Tuning a nanobody against a Hyphomicrobiales dihydroorotate dehydrogenase

The target is a bacterial protein from the order Hyphomicrobiales, annotated as a dihydroorotate dehydrogenase, and the sequence here may be just one domain of it. The binder is a nanobody of 126 residues.

Target sequence: MEDTELPVLIYTTFASLDDAKTVGGALVDARLAACVNVFPGMVSIYQWEGVRETADEVAMIVKTRAGLTDAVLTEVKRLHPYEVPALLVLPTQGGGAEYCAWIVEETQAGPQGGRV

Starting nanobody: QVQLQESGGGLVAAGGSLRLSCAASGNLSSIAVMGWYRQAPGKERELVASISSKGITDYADSVKGRFTISRDNAKNTVYLAMASLKPEDTAVYYCAANPNPFGGSRLNPNGGNLYWGQGTQVTVSS

Predicted structure:
């Protein structure tokens, strides 16, 4: 049985800080996230078509309640500049009571986080 | 394995317009981002404009409002409409493409992950 008020983190990455701010701001404005944390200076290392590539990127963590997970994944995919963005859900076991309550309060815009 | 062919450069008077084209050919499994760089003599190569297959654009501040990038996905072709041209727009314009859909929505300034065209000269006379 899912607890829709438990905090969840959603990890994604961007090519630039401006892209991260744009998407993160849209999620907060729509009350799909209580907060986003944006981390510039991230280096991605991966294989692409048999070649190891290195890219400078920006990480973002979305802080929201578990009941909004699918709405956030849908909206980030829609807004994201990448064709196939990283979108990974990290469940939590909860956290500090006041902080978790704040996440719930800030995401009370409606049944699915309000606006599109 | 991807080849980029620019066209449409030339000499134009200040205040004039040009339209650049870049067609991609070869092994086109996916081209996520295409765009244009330019390099004036003695200067670093700089991003001018880019466009993703989703139509998401980015422009250098120096060209905003004057240049428009567009893309025909069916032809793997990108266009740069340049209006209100200034002498400072004089440069070799290079087409660039990033085929990687997982992180390729923007052109990477490192250059190592991009395909490049041979360049086309744009000269704006005062």
């Amino acid at each position: 049985m899912e607890d829709t008020e438990l905090p969840v983190l959603i990890y994604t990455t961007f090519a630039s800080l401006d892209d991260a701010k744009t998407v993160g701001g849209a999620l907060v404005d729509a009350r799909l996230a209580a907060c986003v944390n944006v981390f510039p200076g991230m280096v991605s290392i991966y294989q692409w078509e048999g070649v190891r590539e290195t890219a400078d990127e920006v990480a973002m963590i979305v802080k929201t309640r578990a009941g909004l997970t699918d709405a956030v994944l849908t909206e980030v995919k829609r807004l994201h500049p990448y064709e196939v963005p990283a979108l990974l859900v990290l469940p939590t076991q909860g956290g500090g009571a006041e902080y978790c309550a704040w996440i719930v309060e800030e995401t009370q815009a409606g049944p699915q986080g309000g606006r599109v | 394995q991807v080849q980029l062919q620019e066209s449409g450069g030339g000499l134009v008077a200040a205040g004039g317009s040009l339209r650049l084209s870049c067609a991609a050919s070869g092994n086109l499994s996916s081209i996520a981002v295409m765009g244009w760089y330019r390099q004036a003599p003695g200067k670093e190569r700089e991003l001018v404009a880019s466009i993703s297959s989703k139509g998401i654009t980015d422009y250098a501040d120096s060209v905003k409002g004057r240049f428009t990038i567009s893309r025909d996905n069916a032809k793997n072709t990108v266009y740069l409409a340049m209006a209100s041209l200034k002498p400072e727009d004089t440069a070799v314009y290079y087409c660039a493409a990033n085929p990687n859909p997982f992180g390729g929505s923007r052109l990477n300034p490192n250059g190592g992950n991009l395909y490049w065209g041979q360049g086309t000269q744009v000269t704006v006379s005062s």

The site on the target includes strands carrying Tyr46, Trp48, Glu53 and Thr54, the loop residue Glu49, and a loop running from His80 to Val84. Ala15 and Asp19 also belong to this mixture of hydrophobic and acidic surface. Numbering is sequential along each chain and follows no antibody scheme.

At the start, the nanobody's CDR3 loop lays Asn100, Pro101 and Phe102 against target Trp48, while CDR2 meets target Pro81 and Glu83. Each step makes one or more changes to the best design so far, called the template. All structures and outcomes here come from a prediction model, not from measurement, and real binding may differ.

Step 1 is N113H, and what it does, basically, is leave predicted binding as it was. Asn113 in CDR3 rests against target Glu53, and the histidine makes a backbone hydrogen bond to that same residue instead. The trade appears about even, and the template stays as it is.

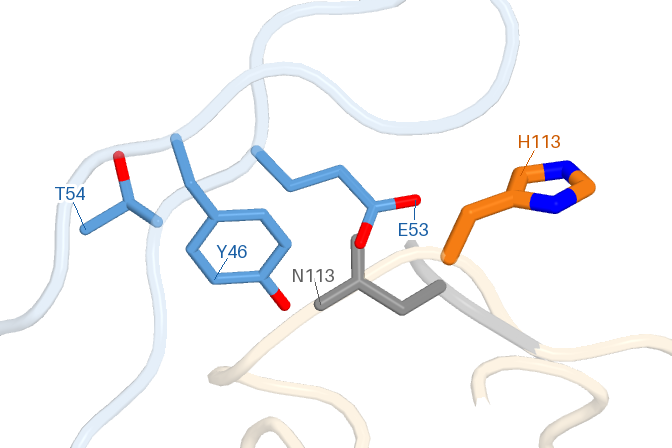
N113H with target Tyr46, Glu53 and Thr54, showing the old side chain in gray, the new one in orange and the target's residues in blue. These views use one predicted model apiece and draw its polar contacts as dashes; some don't hold up in repeat predictions, and the text doesn't count them.

For the S29R variant in step 2, the interface is predicted to bind about the same. Arginine might seem a natural partner for an acidic site, but neither it nor the serine holds a contact with the target from this CDR1 position. The change is not kept.

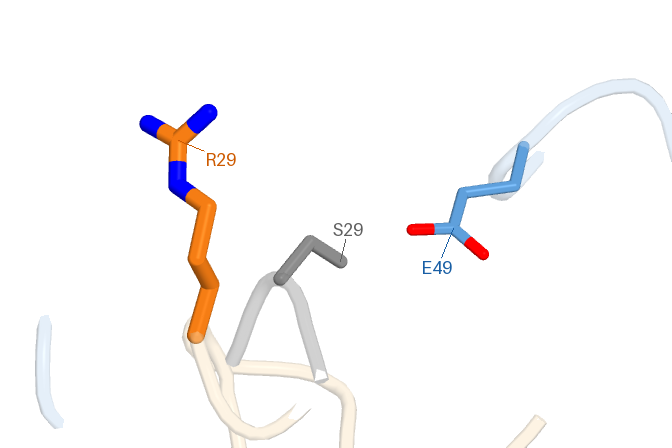
S29R, shown with target Glu49.

Step 3 combines S29D, S53F, G103A and S105Q, and by the model's reckoning the variant is a weaker binder than the template. Ser53 in CDR2 normally hydrogen-bonds to target Glu83, which a phenylalanine side chain cannot do. The other replaced residues have little or no contact. The model cannot place this variant reliably, so the cause stays open.

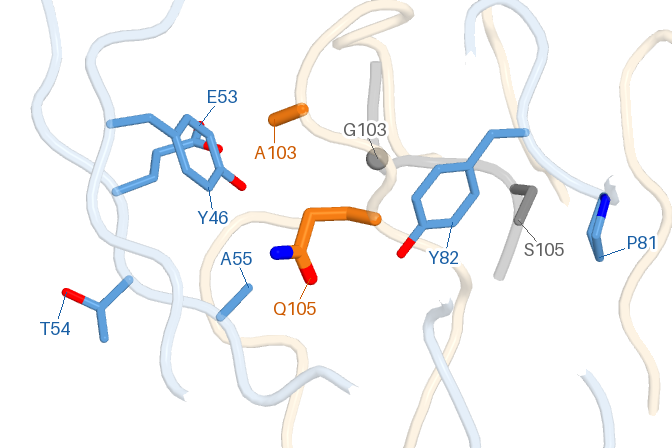
S105Q and G103A, with the variant laid onto the earlier design's pose beside target Tyr46, Glu53, Thr54, Ala55, Pro81 and Tyr82.

In step 4, A32N, F102V, S105D and N113R together greatly weaken predicted binding. The template's Phe102 lies against target Trp48 and Val84, and valine offers much less hydrophobic surface. That is a plausible cost, but the variant's position on the target is uncertain and no single change can be blamed.

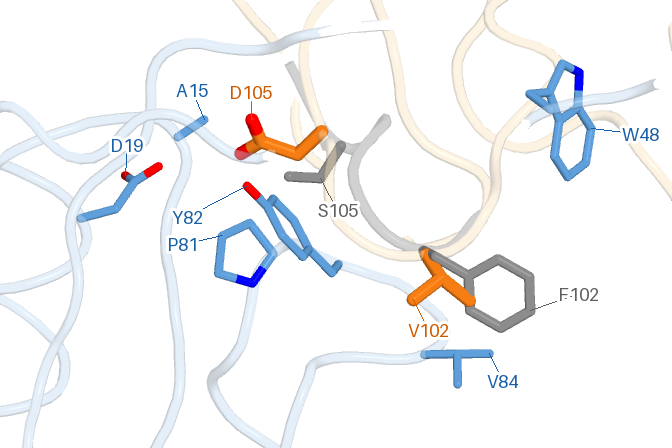
S105D and F102V with target Ala15, Asp19, Trp48, Pro81, Tyr82 and Val84.

Step 5 pairs L28Y with P109E, and what the pair does is boost predicted binding. Neither original residue has a lasting contact. In CDR1, Tyr28 now lies against target Trp48 and Glu49 and hydrogen-bonds to the glutamate, a good match for an aromatic ring tipped with a hydroxyl. The nanobody's Tyr115 also gains packing and a hydrogen bond with Glu49.

In CDR3, Glu109 meets target Ala15, though it comes close to the like charge of target Asp19. The tyrosine looks the likelier source of the gain, but the changes are not tested apart. Both enter the template.

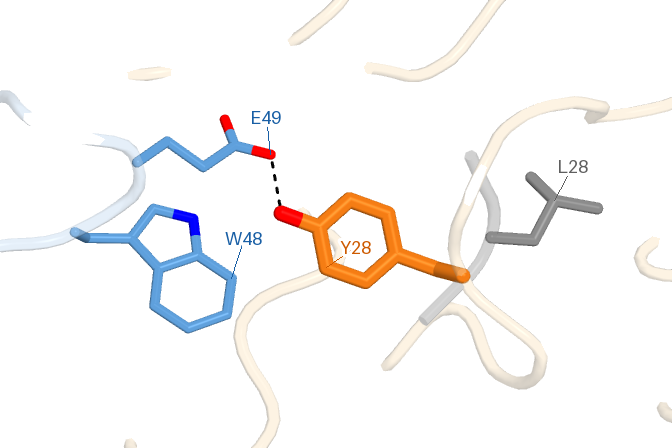
L28Y with target Trp48 and Glu49, the old binder laid onto the new pose.

For the Y28H and G104D variant in step 6, the modelled interface binds worse. The shorter His28 keeps none of the tyrosine's contacts with target Trp48 and Glu49, and the nanobody's Tyr115 stops packing against Glu49. In CDR3, Gly104 only grazes target Tyr82, whereas Asp104 meets target Ala15 and Glu109 leaves it. The losses around Glu49 probably matter more.

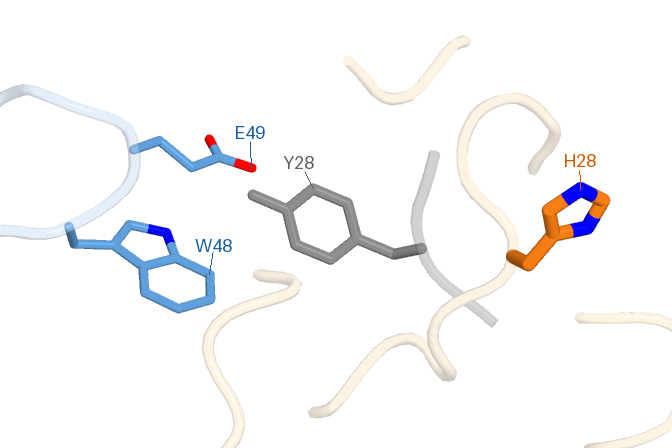
Y28H, shown with target Trp48 and Glu49.

Step 7 tries P101H alone, which the model reckons a weaker binder than the template. Pro101 in CDR3 nestles against target Trp48, Glu83 and Val84. Histidine keeps the Glu83 contact and the main-chain hydrogen bond with Val84, but loses the packing against Trp48 and Val84. Proline's compact, rigid ring seems to fit this hydrophobic spot better.

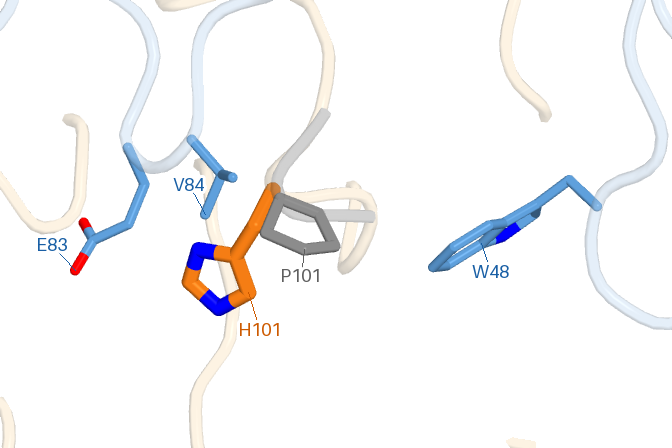
P101H with target Trp48, Glu83 and Val84.

In step 8, Y28W, S53R, I56M and F102L sharply weaken computed binding. Arg53 replaces a hydrogen bond to target Glu83 with a salt bridge, Met56 still meets target Pro81, and Leu102 still meets target Trp48 and Val84. However, Trp28 loses the tyrosine's contacts, and the nanobody's Tyr115 lets go of target Glu49. The new salt bridge apparently cannot make up the difference.

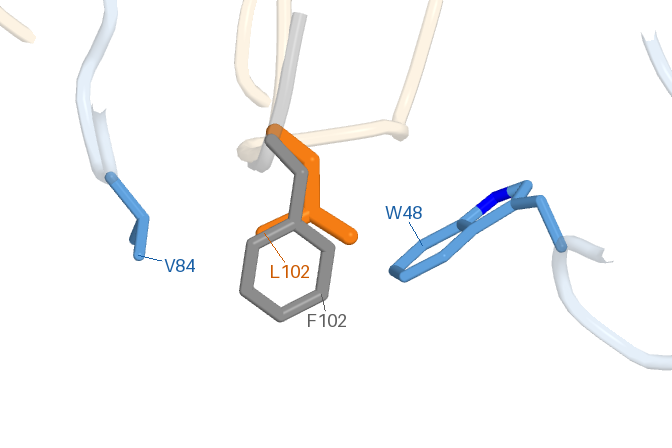
F102L with target Trp48 and Val84.

Step 9 is Y115K, and what it does is cut predicted binding heavily. Tyr115 in CDR3 both leans on and hydrogen-bonds to target Glu49, while lysine hardly reaches it despite the opposite charge. The nanobody's Tyr28 also loses its packing against target Trp48 and its bond to Glu49, which suggests that the tyrosines support each other.

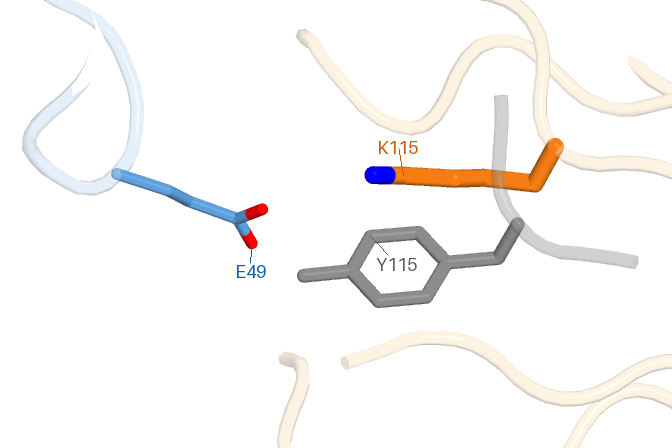
Y115K, shown with target Glu49.

For the P99L and Y115F variant in step 10, the interface is expected to bind worse. Position 99 in CDR3 only brushes the target with either residue. Phe115 keeps the ring but lacks the hydroxyl, and it loses contact with target Glu49 while the nanobody's Tyr28 loosens as before. That points to the hydroxyl, although P99L may contribute.

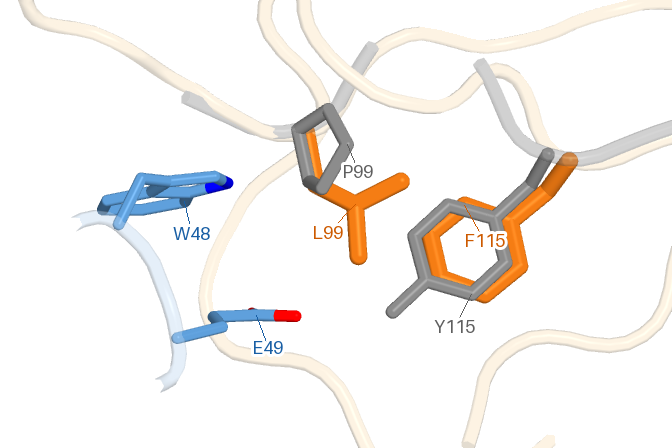
Y115F and P99L with target Trp48 and Glu49.

Step 11 tries Y115V, a weaker binder than the template by the model's reckoning. Short, nonpolar valine makes no lasting contact with the target, and the nanobody's Tyr28 again loses its Trp48 packing and Glu49 bond. Position 115 seems to need both tyrosine's reach and its hydrogen bonding. The step 5 design remains the template.

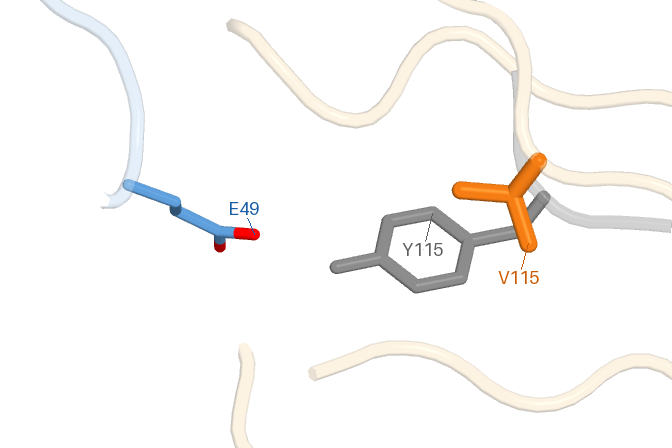
Y115V, shown with target Glu49.

In step 12, S105A strengthens predicted binding to the target. In the current template, Ser105 in CDR3 sits against target Pro81, and alanine does the same, so the contacts do not explain the gain. A methyl group may simply suit the nonpolar proline ring better than a hydroxyl does. Ala105 joins the template.

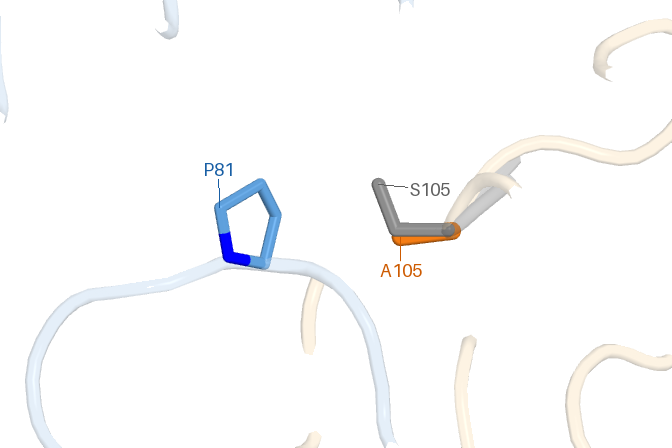
S105A, shown with target Pro81.

Step 13 brings S53K, I56V, G103H and N113S, and what they do together is boost modelled binding. In CDR3, Gly103 only skims target Tyr82, whereas His103 sets its ring against target Tyr46. Val56 keeps the isoleucine's contact with target Pro81. Lys53 and Ser113 give up hydrogen bonds to target Glu83 and Glu53, respectively.

The new aromatic contact may outweigh those losses, but no variant isolates it. All four changes are carried into the template.

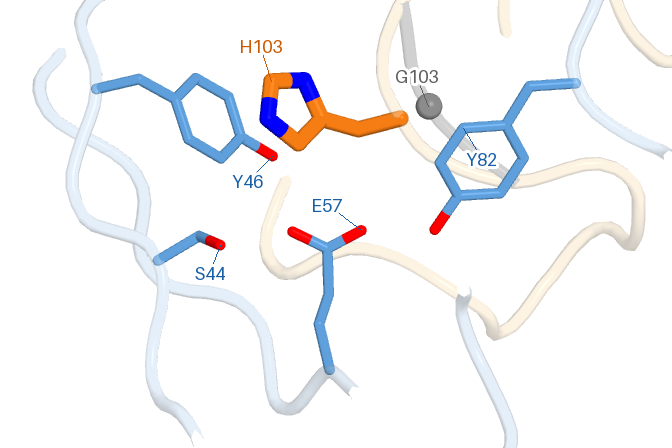
G103H with target Ser44, Tyr46, Glu57 and Tyr82.

For the V56F, F102W, G111V and Y115H variant in step 14, the computed interface binds far worse. The larger rings stay engaged, with Phe56 reaching target His80 as well as Pro81, and Trp102 remaining on target Trp48 and Val84. But Val111 loses the glycine's main-chain hydrogen bond with target Thr54, perhaps because valine allows fewer backbone shapes, and His115 loses the bond to target Glu49. Contacts gained elsewhere in CDR3 do not compensate.

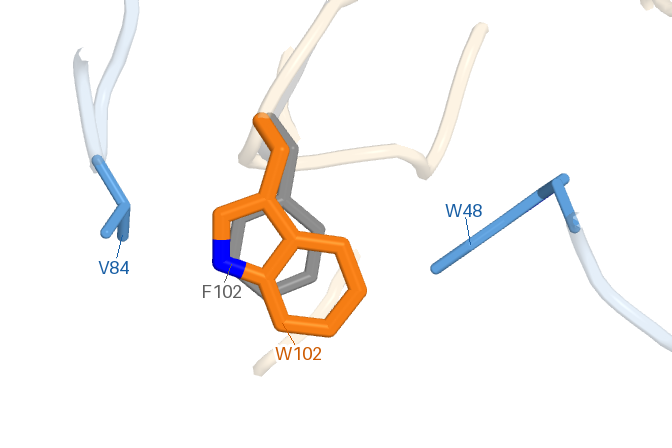
F102W with target Trp48 and Val84.

Step 15 combines K53Q, F102M, G104Q and Y115N, which the model reckons a much weaker binder than the template. Gln53 settles against target Glu83, Met102 keeps the phenylalanine's partners, and Gln104 stays at the fringe of target Tyr82. Asn115 loses target Glu49, and the nanobody's Tyr28 comes off target Trp48. This echoes earlier replacements of Tyr115, though the other changes may add to the damage.

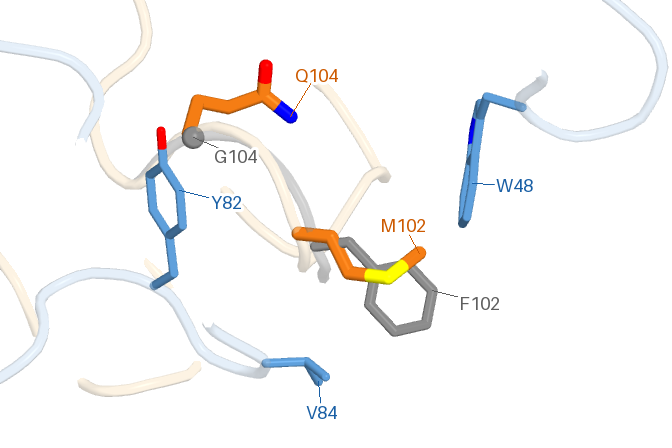
F102M and G104Q with target Trp48, Tyr82 and Val84.

In step 16, Y28S, K53R, P99D and A105F severely weaken predicted binding. Ser28 loses the tyrosine's hold on target Trp48 and Glu49, and bulky Phe105 loses the alanine's contact with target Pro81. Asp99 replaces a lightly touching proline with a negative charge near Glu49, which is likely repulsive. Arg53 again forms a salt bridge with target Glu83 without rescuing the variant.

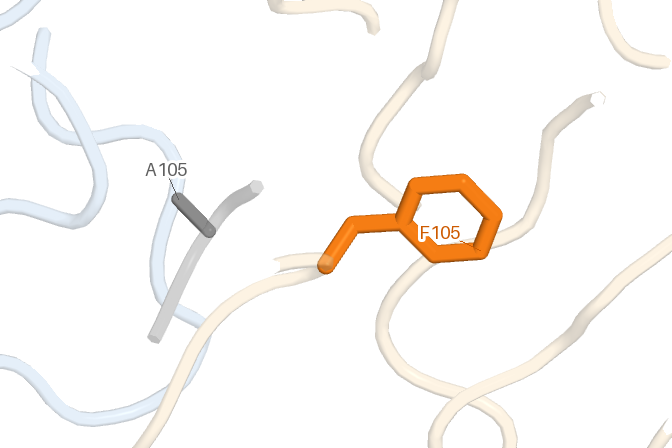
A105F, with the old binder laid onto the new pose and no target residue near enough to draw.

Step 17 makes Y28S, K54R, N100T and N110D, and what they do is reduce expected binding steeply. Arg54 keeps the lysine's hydrogen bonds to the target backbone and adds target Arg78 and Glu83 as partners, while Thr100 stays on target Trp48. Position 110, previously marginal, gains a hydrogen bond to target Tyr46 but puts its new charge near target Glu53. That repulsion and the lost contacts of the nanobody's Tyr28 are plausible causes.

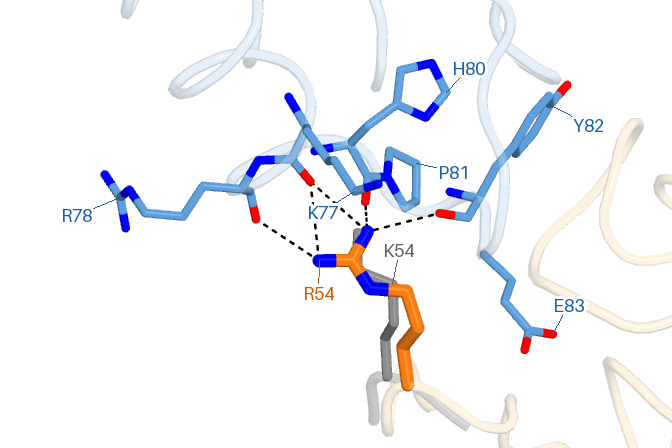
K54R with target Lys77, Arg78, His80, Pro81, Tyr82 and Glu83.

For the I31L and N100S variant in step 18, the interface is predicted to bind far worse. Position 31 in CDR1 has no lasting target contact with either residue, and Ser100 still touches target Trp48 as the asparagine does. The nanobody's Tyr28 loses its packing against Trp48, a modest visible loss for so large a drop. Either change might disturb how the loops are held.

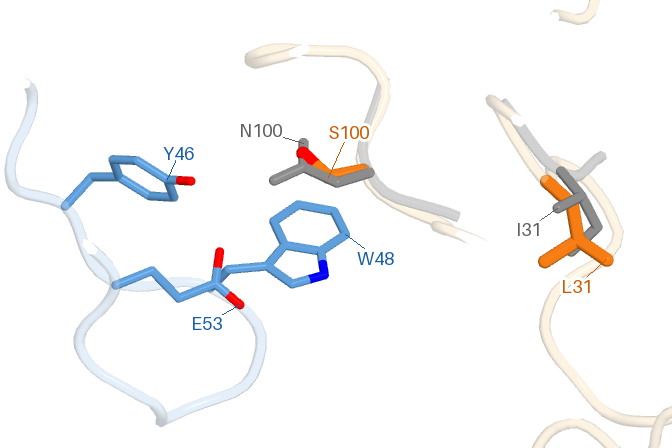
N100S and I31L with target Tyr46, Trp48 and Glu53.

The best design overall is the template from step 13. It carries L28Y, S53K, I56V, G103H, S105A, P109E and N113S, has a confidently modelled interface, and is predicted to bind far better than the starting nanobody.

Final nanobody: QVQLQESGGGLVAAGGSLRLSCAASGNYSSIAVMGWYRQAPGKERELVASISKKGVTDYADSVKGRFTISRDNAKNTVYLAMASLKPEDTAVYYCAANPNPFHGARLNENGGSLYWGQGTQVTVSS

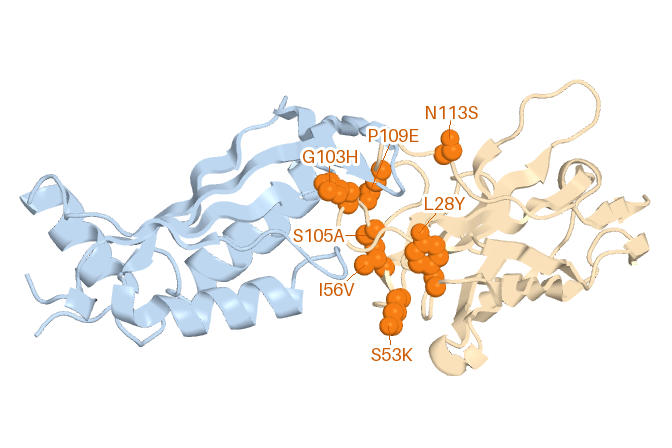
The whole final complex, with the target in pale blue, the binder in pale orange and the side chains that differ from the start as orange spheres.

What the predictions favor against this target is a binder that surrounds Trp48 and hydrogen-bonds to neighboring Glu49. On the nanobody, that means tyrosines at 28 and 115, with Asn100, Pro101 and Phe102 against the tryptophan. Every variant replacing one of these fares worse, although only positions 101 and 115 are tested alone.

Around that core, the favored design sets small nonpolar side chains, Val56 and Ala105, against target Pro81, and the ring of His103 against target Tyr46. Its long, positive Lys54 bonds to the target backbone at Lys77, His80 and Tyr82. Its Arg106 pairs with target Asp19, and its Gly111 makes a main-chain bond with target Thr54.

The predictions argue against swapping either tyrosine, even for another aromatic residue. More tentatively, they discourage bulk at nanobody positions 105 and 111 and acidic residues at 99 and 110. Positive charge alone is no shortcut on this acidic site, where the modelled gains go with snug packing and well-placed hydrogen bonds.